The target is the regulatory protein RecX from Gammaproteobacteria (possibly just one domain of it).

Target sequence: MDMLGRREHGCRELLAKLIKKGFDPDQANMAIEGLVADNLLSDQRFAEALFRVRCRKGYGPVRIAMEMREKGLVEELIEQWVDFSHPDWLNYAAEVYQKKYCGAVPQDYREQTKRMRFLQQRGFTREQINQTIQPYMCESC

Starting nanobody, numbered straight along the chain: DVQLQASGGGSVQAGGSLRLSCVASQNISSIPIMGWYRQVPGSQRERVALILGDLTDYAGSVEGRFTISRDNAKNSIYLQMNNLKPEDSAVYYCRALNRGDYWGQGTQVTVSS

This is the structural model for those sequences.
């Protein structure tokens, strides 16, 4: 059972659920605005919760921003939470890489490419991936 | 326009139960969000329970003791209040949210120790 008090919900998420249950879209939207007015629902709190959960799961800024857009958050709010230039992303990428590969040097370029693709799927930028992989690059390849 | 008529309040000893009813003037199957709020004199109205489609939501202070339900056939929502405490004493209001924001007149609940 999804409960408002147990986790934050996005306005678009709840609207979609009400529309799926057959409620009129305009009436459902107005009803949700009533909850926003009472501070029982907040896209600001939803964005923070989503960001924190996705960071703990090892996702990078590209994927987090994409998910926020898919959930209907406005660009201003996304930019507030997802700063692509923040130096912590390199630390997070390094942690994800170390957890997955335990410091092992890739055996060949095929494995190196696979590891870069893994970090790309986690949502790190090309520059972040390159800096994370650089200490482990195969010099003879 | 939605008119809401709340009833079922009264006086009860601590540990007792009450069931509040709220009858709507129009078909509640078309009302996306309904719920119960309460107000103690000198305080702001606070959320007690909401029903949103298939979702239910409760204030932490009533979780496990109160149950909100919907009966579309009777155009009503209910609040089953069990194990009542003196701090549950308040005027209870039902609310409907659709294009507008509609409130019932309230029903007094008094719980004595």
């Amino acid at each position: 059972m999804d409960m408002l008090g147990r986790r934050e919900h996005g306005c678009r998420e709840l609207l979609a659920k009400l529309i799926k249950k057959g409620f009129d879209p305009d009436q459902a939207n107005m009803a949700i605005e009533g909850l926003v007015a009472d501070n029982l629902l907040s896209d600001q709190r939803f964005a923070e919760a989503l960001f924190r959960v996705r960071c703990r799961k090892g996702y990078g800024p590209v994927r987090i921003a994409m998910e926020m857009r898919e959930k209907g958050l406005v660009e201003e709010l996304i930019e507030q939470w997802v700063d692509f230039s923040h130096p912590d992303w390199l630390n997070y990428a390094a942690e994800v890489y170390q957890k997955k590969y335990c410091g092992a040097v890739p055996q060949d370029y095929r494995e190196q490419t696979k590891r870069m693709r893994f970090l790309q799927q986690r949502g790190f930028t090309r520059e972040q991936i390159n800096q994370t992989i650089q200490p482990y690059m195969c010099e003879s390849c | 326009d939605v008119q809401l008529q709340a009833s079922g309040g009264g006086s009860v000893q601590a540990g007792g139960s009450l069931r509040l009813s709220c009858v709507a003037s129009q078909n509640i199957s078309s009302i996306p969000i309904m719920g119960w709020y309460r107000q103690v004199p000198g305080s702001q109205r606070e959320r007690v329970a909401l029903i949103l489609g298939d979702l239910t939501d409760y204030a932490g202070s009533v979780e496990g003791r109160f149950t909100i339900s919907r009966d579309n056939a009777k155009n009503s929502i209910y609040l089953q209040m069990n194990n009542l405490k003196p701090e549950d004493s308040a005027v209870y209001y039902c609310r409907a949210l659709n294009r507008g924001d509609y409130w019932g007149q309230g029903t007094q609940v008094t719980v004595s120790s």

Everything below is computed, not measured: a model predicts each interface, and the binding changes come from scoring those predictions.

Start with Gly53Asp, in CDR2 of the binder. Predicted affinity for RecX after this change: greatly reduced. In the starting design, which is the first incumbent, Gly53 has no side chain and only grazes the target's Leu18 and Phe23. With Asp there, the model can't settle on a binding arrangement, so there are no new contacts to read. Asp brings both bulk and a negative charge up to two greasy target residues, and that is probably more than the spot tolerates. The incumbent stays as it was.

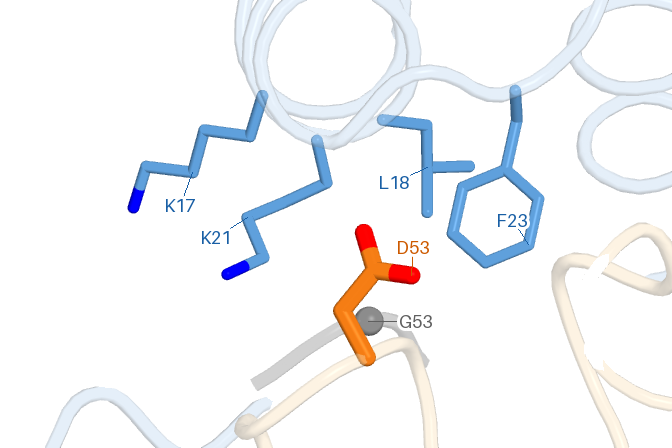
Close-up of Gly53Asp laid onto the earlier design's pose, with the old side chain in gray, the new one in orange and the target's Lys17, Leu18, Lys21 and Phe23 in blue. In every panel, a dashed line is a polar contact in that particular model; a bond that most other predictions lack is treated as absent in the text.

The next mutant is a double, Leu52Thr + Arg95Lys, one change in CDR2 and one in CDR3. Per the model, the pair appears to compromise binding severely. In the incumbent, the binder's Leu52 rests against the target's Leu4, and its Arg95 forms a salt bridge with the target's Asp38. Neither contact can be followed into the mutant, because the predicted placement is no longer reliable. Thr is smaller and more polar than Leu, which could hurt beside a leucine, while Lys at least keeps the positive charge. The two changes came together, though, so the blame can't be divided. The incumbent is kept.

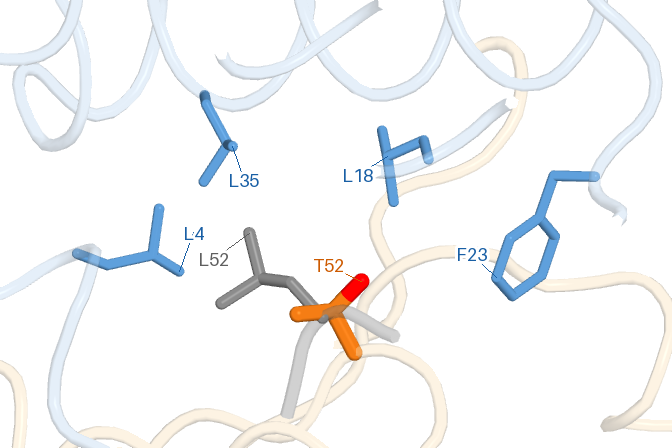
Close-up of Leu52Thr, with the target's Leu4, Leu18, Phe23 and Leu35 drawn.

Now Leu97Phe, in CDR3. When this change goes into the incumbent, predicted binding to the target is weakened by a wide margin. Leu97 of the binder sits against Ala31, Gly34 and Leu35 of the target. Phe is just as hydrophobic, but the model finds no dependable pose for it. Since greasiness is preserved, size is the likelier problem: Phe is larger, and two of the three target neighbors are very small residues. The incumbent doesn't change.

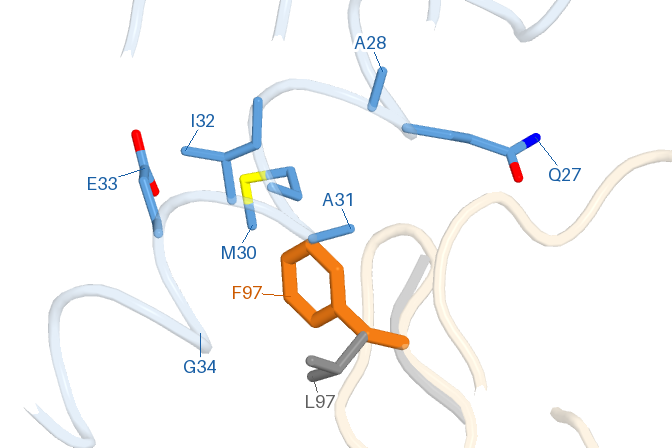
Close-up of Leu97Phe laid onto the earlier design's pose, with the target's Gln27, Ala28, Met30, Ala31, Ile32, Glu33 and Gly34 drawn.

Arg95Ala tests that CDR3 arginine by itself. On this prediction, the change would make binding much weaker. Arg95 is the binder's partner for the target's Asp38, positive against negative. Ala has no charge and very little side chain, so it can't form that salt bridge, and the modelled interface loses its definition altogether. The inference is that this charge pair matters a lot to the design. Here the change stands alone, so the result does belong to position 95. The incumbent carries on with its Arg.

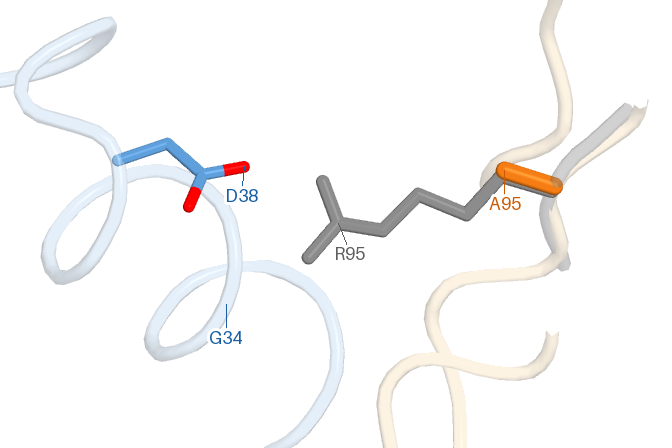
Close-up of Arg95Ala laid onto the earlier design's pose, with the target's Gly34 and Asp38 drawn.

Ser30Ile swaps a small polar residue for a greasy one in CDR1. Predicted affinity for the target after the change: about the same. Ser30 has only slight contact with the target's Phe23 and Gln27, and Ile30 does no more than that. Elsewhere, the backbone-to-backbone hydrogen bond between the binder's Asn98 and the target's Ala31 disappears. A side chain that hardly meets the target has little to gain from being greasier, which probably explains the flat result. With no clear gain, the incumbent stays.

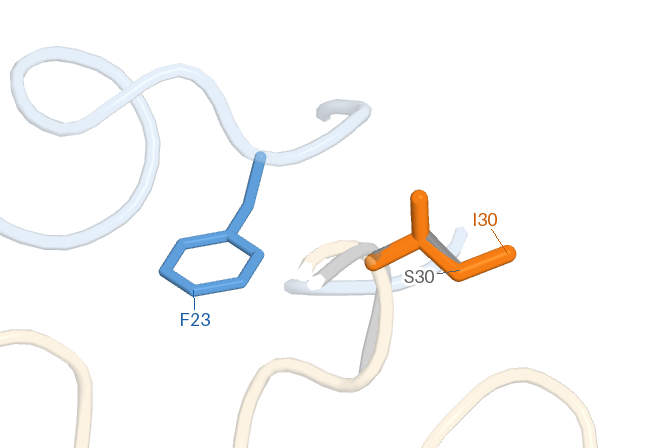
Close-up of Ser30Ile, with the target's Phe23 drawn.

Next is a triple mutant, Ile33Phe + Leu52Glu + Gly53Leu, spanning CDR1 and CDR2. Per the model, this set appears to compromise binding badly. In the incumbent, the binder's Ile33 packs against Ala31, Ile32 and Leu35 of the target, Leu52 against Leu4, and Gly53 just brushes Leu18 and Phe23. None of this can be traced in the mutant, whose pose is too uncertain to interpret. Putting a charged Glu where Leu met a leucine is an obvious suspect, but the two added bulky side chains are suspects too, and nothing here separates them. The incumbent is unchanged.

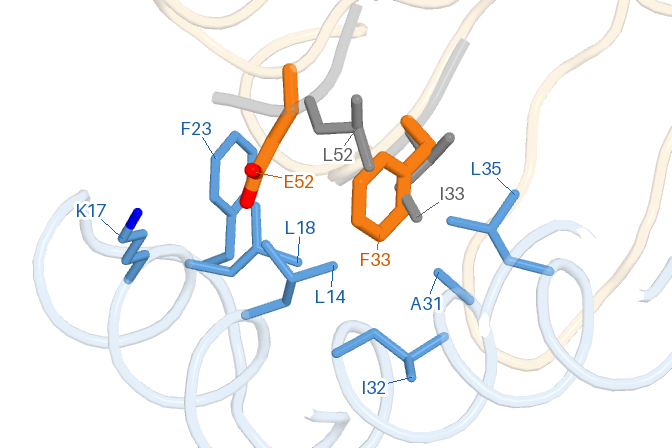
Close-up of Ile33Phe and Leu52Glu laid onto the earlier design's pose, with the target's Leu14, Lys17, Leu18, Phe23, Ala31, Ile32 and Leu35 drawn.

Tyr58Arg + Arg99Thr is a double, with one change in CDR2 and the other in CDR3. When the pair goes into the incumbent, predicted binding to the target is improved. Tyr58 of the binder lies against the target's Met3, and Arg58 keeps only a trace of that contact. Arg99 makes a salt bridge with the target's Asp24 and also touches Gln27; Thr99 gives up the salt bridge but holds on to Gln27. On paper that is a net loss of contacts, so they don't explain the gain, and the two changes can't be credited separately. This mutant becomes the incumbent, now carrying Arg58 and Thr99.

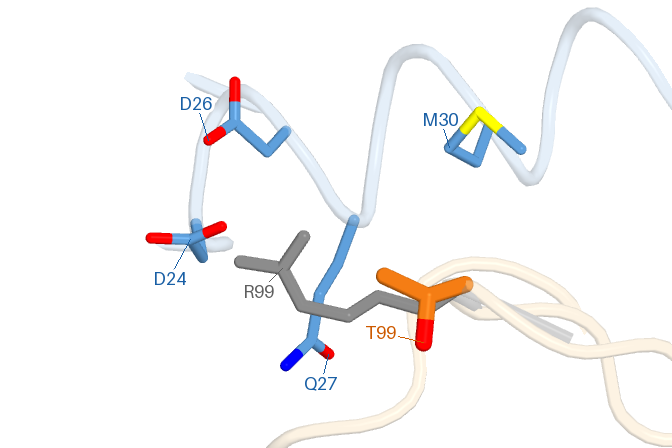
Close-up of Arg99Thr, with the target's Asp24, Asp26, Gln27 and Met30 drawn.

Ser30Asn returns to that CDR1 position, this time with a polar replacement. On this prediction, the change would make binding no different, or near enough. Asn30 meets the target's Phe23 and Gln27 as lightly as Ser30 does. There is a small trade in CDR2: the binder's Thr56 gains a backbone-to-backbone hydrogen bond with the target's Leu4, while the side chain of Asp57 loses its hydrogen bond to the backbone of that same residue. One bond gained for one lost fits a flat outcome. The incumbent is kept, with Ser30.

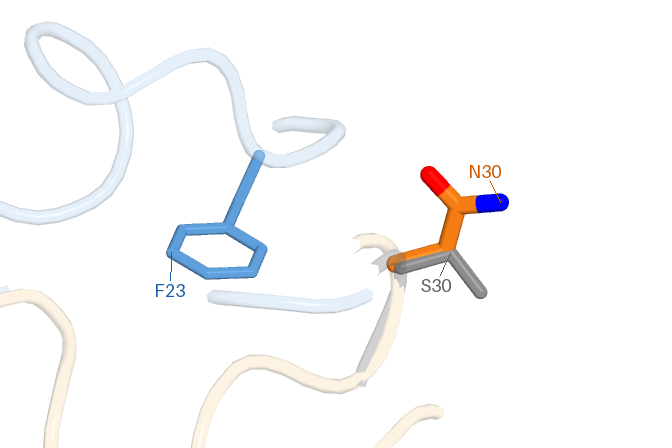
Close-up of Ser30Asn, with the target's Phe23 drawn.

Pro32Trp + Arg58Tyr + Thr99Arg changes CDR1 and also puts back the starting residues at 58 and 99. Predicted affinity for the target after this triple: greatly reduced. Pro32 of the incumbent nestles among Phe23, Gln27, Ala28 and Ala31 of the target. In the mutant the whole binder is placed differently: Trp32 now sits on Cys11, Arg12 and Leu15, Tyr58 has no steady contact, and the backbone of Arg99 hydrogen-bonds to the target's Glu33. Trp is far larger than Pro and may no longer fit the old site, but with three changes at once that stays a guess. The incumbent holds.

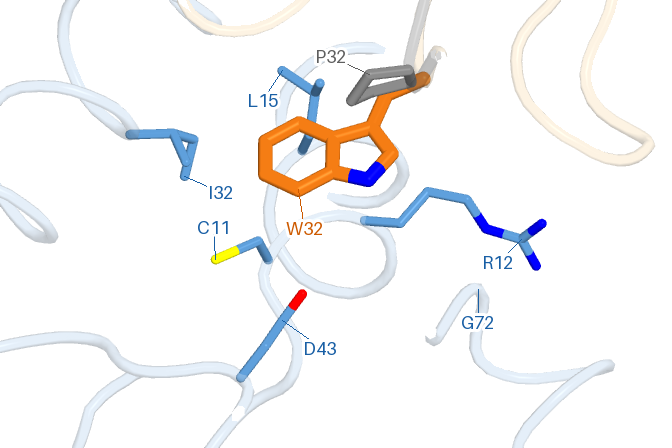
Close-up of Pro32Trp, with the old binder laid onto the new pose and the target's Cys11, Arg12, Leu15, Ile32, Asp43 and Gly72 drawn.

Ile33Leu is a subtle change in CDR1. Per the model, it appears to boost binding. Leu33 keeps the contacts with Ala31 and Leu35 of the target that Ile33 had, but lets go of Ile32. Around it, the binder's Leu52 now also reaches the target's Leu18 and Leu35, and its Leu97 picks up Met30, while Asp57 loses its side-chain hydrogen bond to the backbone of Leu4. Ile and Leu have the same size and greasiness, so the benefit presumably comes from shape, which seems to let the neighboring leucines pack better. Leu33 joins the incumbent.

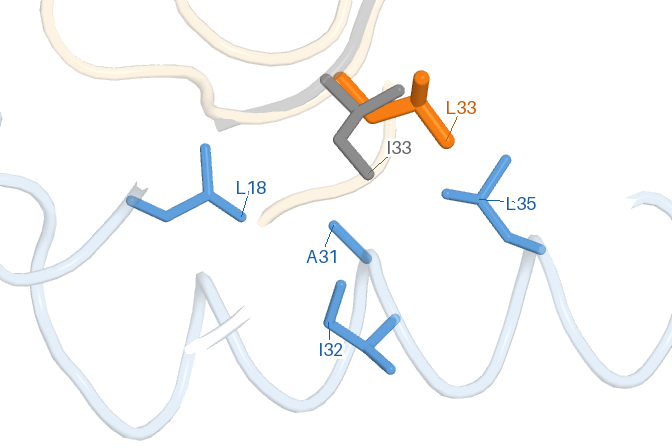
Close-up of Ile33Leu, with the target's Leu18, Ala31, Ile32 and Leu35 drawn.

Ser29Asp + Ile31Leu + Leu50Tyr makes two changes in CDR1 and one in CDR2. When the three go into the incumbent, predicted binding to the target is drastically weakened. None of the replaced residues does much at the interface: Ser29 and Ile31 of the binder only skim the target's Phe23, and Leu50 only skims Leu35 and Leu40. Even so, the model loses track of where the binder sits. Asp adds a charge near an aromatic ring and Tyr adds bulk and polarity near leucines, and either could be at fault. The old contacts don't settle it. The incumbent stays put.

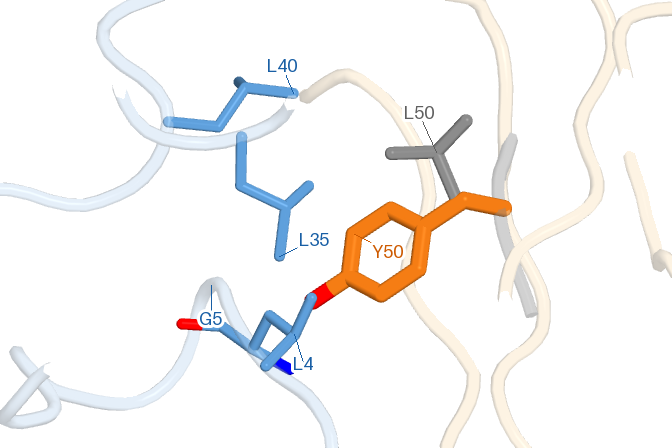
Close-up of Leu50Tyr laid onto the earlier design's pose, with the target's Leu4, Gly5, Leu35 and Leu40 drawn.

Asp57Phe is a single change in CDR2, from a charged residue to an aromatic one. On this prediction, it would make binding plainly weaker. Asp57 of the incumbent touches the target's Leu4, and its side chain hydrogen-bonds to the backbone of Gly5. Phe57 drops both and leans on Leu40 instead. The damage spreads: the binder's Tyr37 loses a hydrogen bond to the target's Asp38, and Leu97 loses Met30 and Ala31. One new greasy contact probably doesn't repay all that. The incumbent retains Asp57.

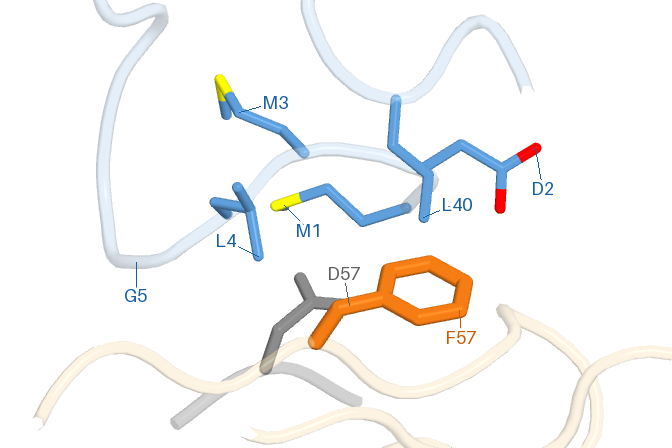
Close-up of Asp57Phe, with the target's Met1, Asp2, Met3, Leu4, Gly5 and Leu40 drawn.

Leu52Ala looks at Leu52 alone. Predicted affinity for the target after the change: greatly reduced. In the current incumbent this CDR2 side chain packs against three target leucines or leucine-like neighbors, namely Leu14, Leu18 and Leu35. Ala is still nonpolar but far smaller, and the modelled binding arrangement falls apart. The likely reading is that Leu52 fills space that Ala leaves empty. The incumbent keeps its Leu.

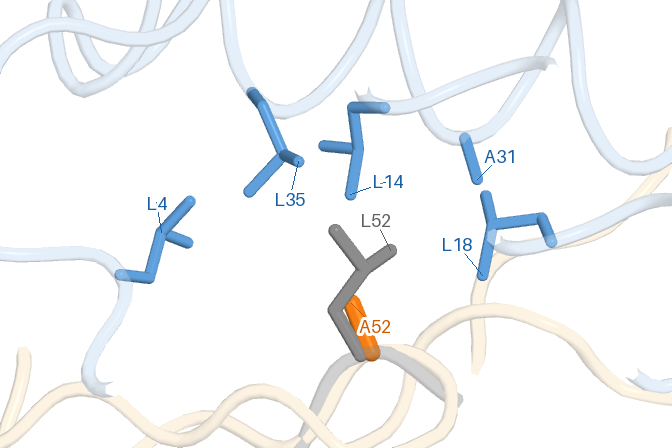
Close-up of Leu52Ala, with the target's Leu4, Leu14, Leu18, Ala31 and Leu35 drawn.

Leu97Thr revisits CDR3 with a smaller, more polar residue. Per the model, the change appears to compromise binding, plainly but not catastrophically. Leu97 of the incumbent packs on Met30 and Ala31 of the target; Thr97 keeps Met30 and loses Ala31. The side chain of the binder's Asp57 also loses its hydrogen bond to the backbone of the target's Gly5. Thr offers less greasy surface to a nonpolar patch, which plausibly accounts for part of the loss. The incumbent is unchanged.

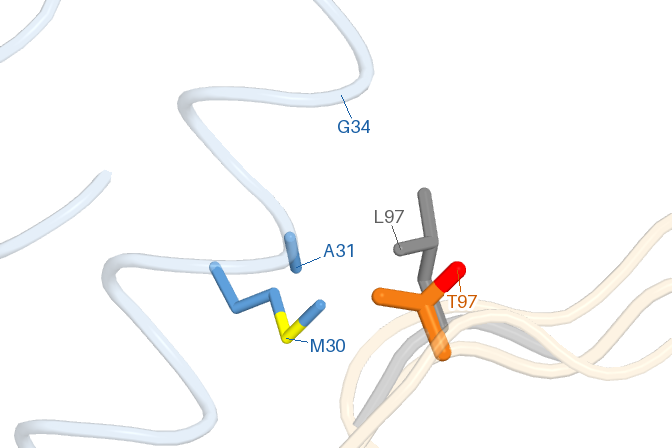
Close-up of Leu97Thr, with the target's Met30, Ala31 and Gly34 drawn.

Ser29Thr + Leu52Ile + Gly53Phe combines a CDR1 change with two in CDR2. When the set goes into the incumbent, predicted binding to the target is much weakened. The incumbent's Leu52 packs on Leu14, Leu18 and Leu35 of the target, while Ser29 and Gly53 make only glancing contact, Ser29 with Phe23 and Gly53 with Leu18 and Phe23. The mutant gives no trustworthy pose to compare. Phe in place of Gly is by far the biggest jump in size, so crowding is a fair suspicion, but the set doesn't isolate it. The incumbent remains.

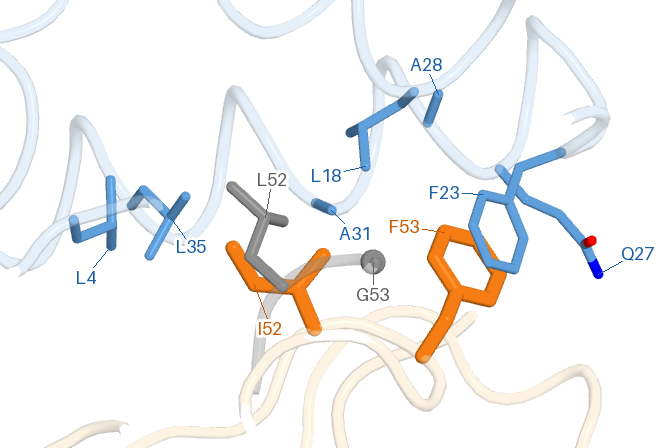
Close-up of Leu52Ile and Gly53Phe, with the target's Leu4, Leu18, Phe23, Gln27, Ala28, Ala31 and Leu35 drawn.

Leu50Ile + Asp57Phe + Asn98Gly makes two changes in CDR2 and one in CDR3. On this prediction, the three together would make binding stronger. Ile50 packs on the target's Leu4 and Leu35, where Leu50 only grazed Leu35 and Leu40. Phe57 gives up the hydrogen bond to Gly5 but stays on Leu4 and adds His9. Gly98 has less contact with Gln27 than Asn98 did. The binder's framework Arg47 gains a salt bridge with the target's Asp2, plus side-chain hydrogen bonds to the backbone of Met3 and Leu4. Those added charged and greasy contacts may drive the gain, but credit belongs to the set. All three changes enter the incumbent.

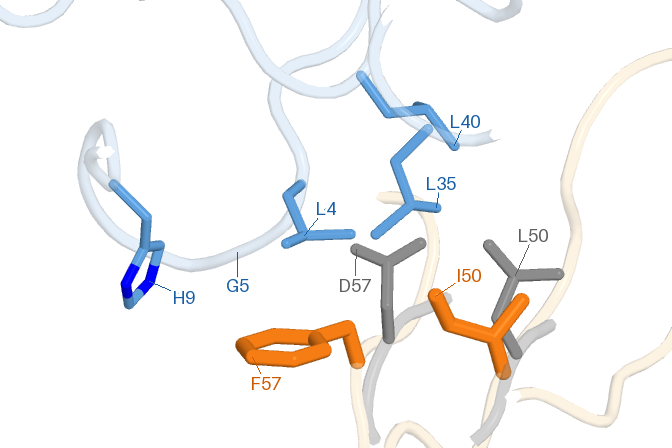
Close-up of Asp57Phe and Leu50Ile, with the target's Leu4, Gly5, His9, Leu35 and Leu40 drawn.

Leu52Lys + Phe57Tyr + Arg95Lys touches CDR2 twice and CDR3 once. Predicted affinity for the target after this triple: greatly reduced. In the incumbent, Leu52 of the binder packs on Leu14, Leu18 and Leu35 of the target, Phe57 on Leu4 and His9, and Arg95 pairs with Asp38. The mutant has no pose firm enough to show what replaces them. A charged Lys among leucines is an unpromising match, though the other two changes could contribute. The incumbent survives.

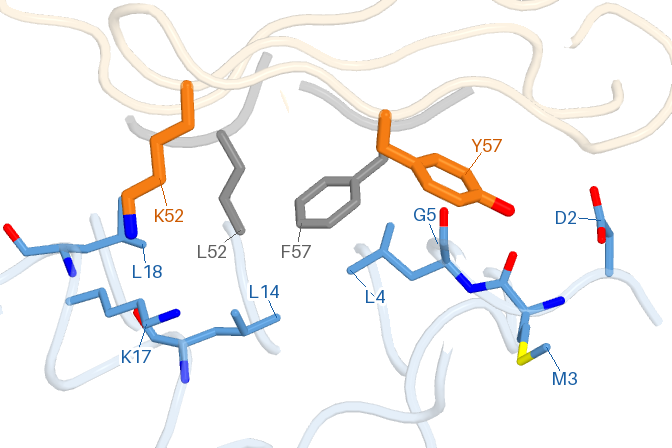
Close-up of Leu52Lys and Phe57Tyr laid onto the earlier design's pose, with the target's Asp2, Met3, Leu4, Gly5, Leu14, Lys17 and Leu18 drawn.

That leaves the Leu50Ile + Asp57Phe + Asn98Gly mutant as the overall best. Relative to the start it carries Ile33Leu, Leu50Ile, Asp57Phe, Tyr58Arg, Asn98Gly and Arg99Thr, and it is predicted to bind far better, with a confidently modelled interface.

Best design: DVQLQASGGGSVQAGGSLRLSCVASQNISSIPLMGWYRQVPGSQRERVAIILGDLTFRAGSVEGRFTISRDNAKNSIYLQMNNLKPEDSAVYYCRALGTGDYWGQGTQVTVSS

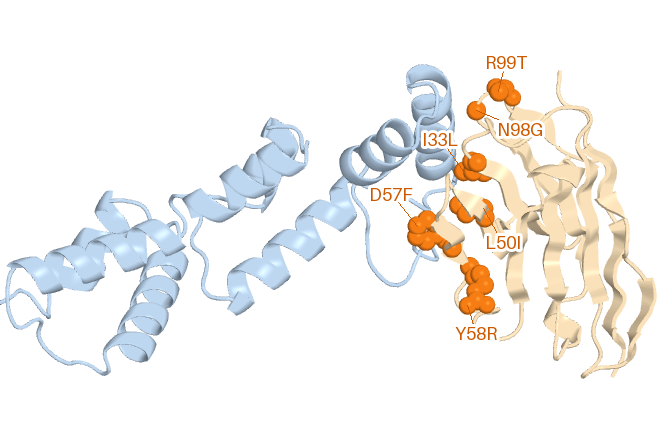
The whole final complex, with the target in pale blue, the binder in pale orange and the side chains that differ from the start as orange spheres.

So what does this target want? The predictions favor a greasy core with charged contacts around it. Leu52 looks essential: Ala alone ruins the modelled interface, and every set containing Thr, Glu, Ile or Lys there fails too, though those sets include other changes. Position 97 wants Leu itself, since Phe is much worse and Thr is worse. Position 33 prefers Leu to Ile; Phe was only seen in a failing set.

Among the charges, Arg95 facing the target's Asp38 is the one to protect. Ala alone is very damaging, and Lys appears only in failing sets, so matching the charge may not be enough. In the final model, Asp54 pairs with the target's Lys21, Glu63 with Arg6 and Arg47 with Asp2. Those look worth keeping, but none was tested directly.

Keep Gly at 53: Asp alone is very harmful, and Leu and Phe turn up only in sets that fail. Leave Pro32 in its place among Phe23, Gln27, Ala28 and Ala31, with the caution that Trp was never tried alone. Position 30 hardly matters, as neither Ile nor Asn moves the prediction much.

Position 57 depends on context. Phe hurts by itself, yet belongs to a winning set with Ile50 and Gly98, so treat those three as a package. Likewise, Arg58 and Thr99 are favored as a pair, with no way to say which one helps. In general, avoid putting bulk at Gly53, or polar, charged or undersized side chains where Leu52 meets the target's leucines.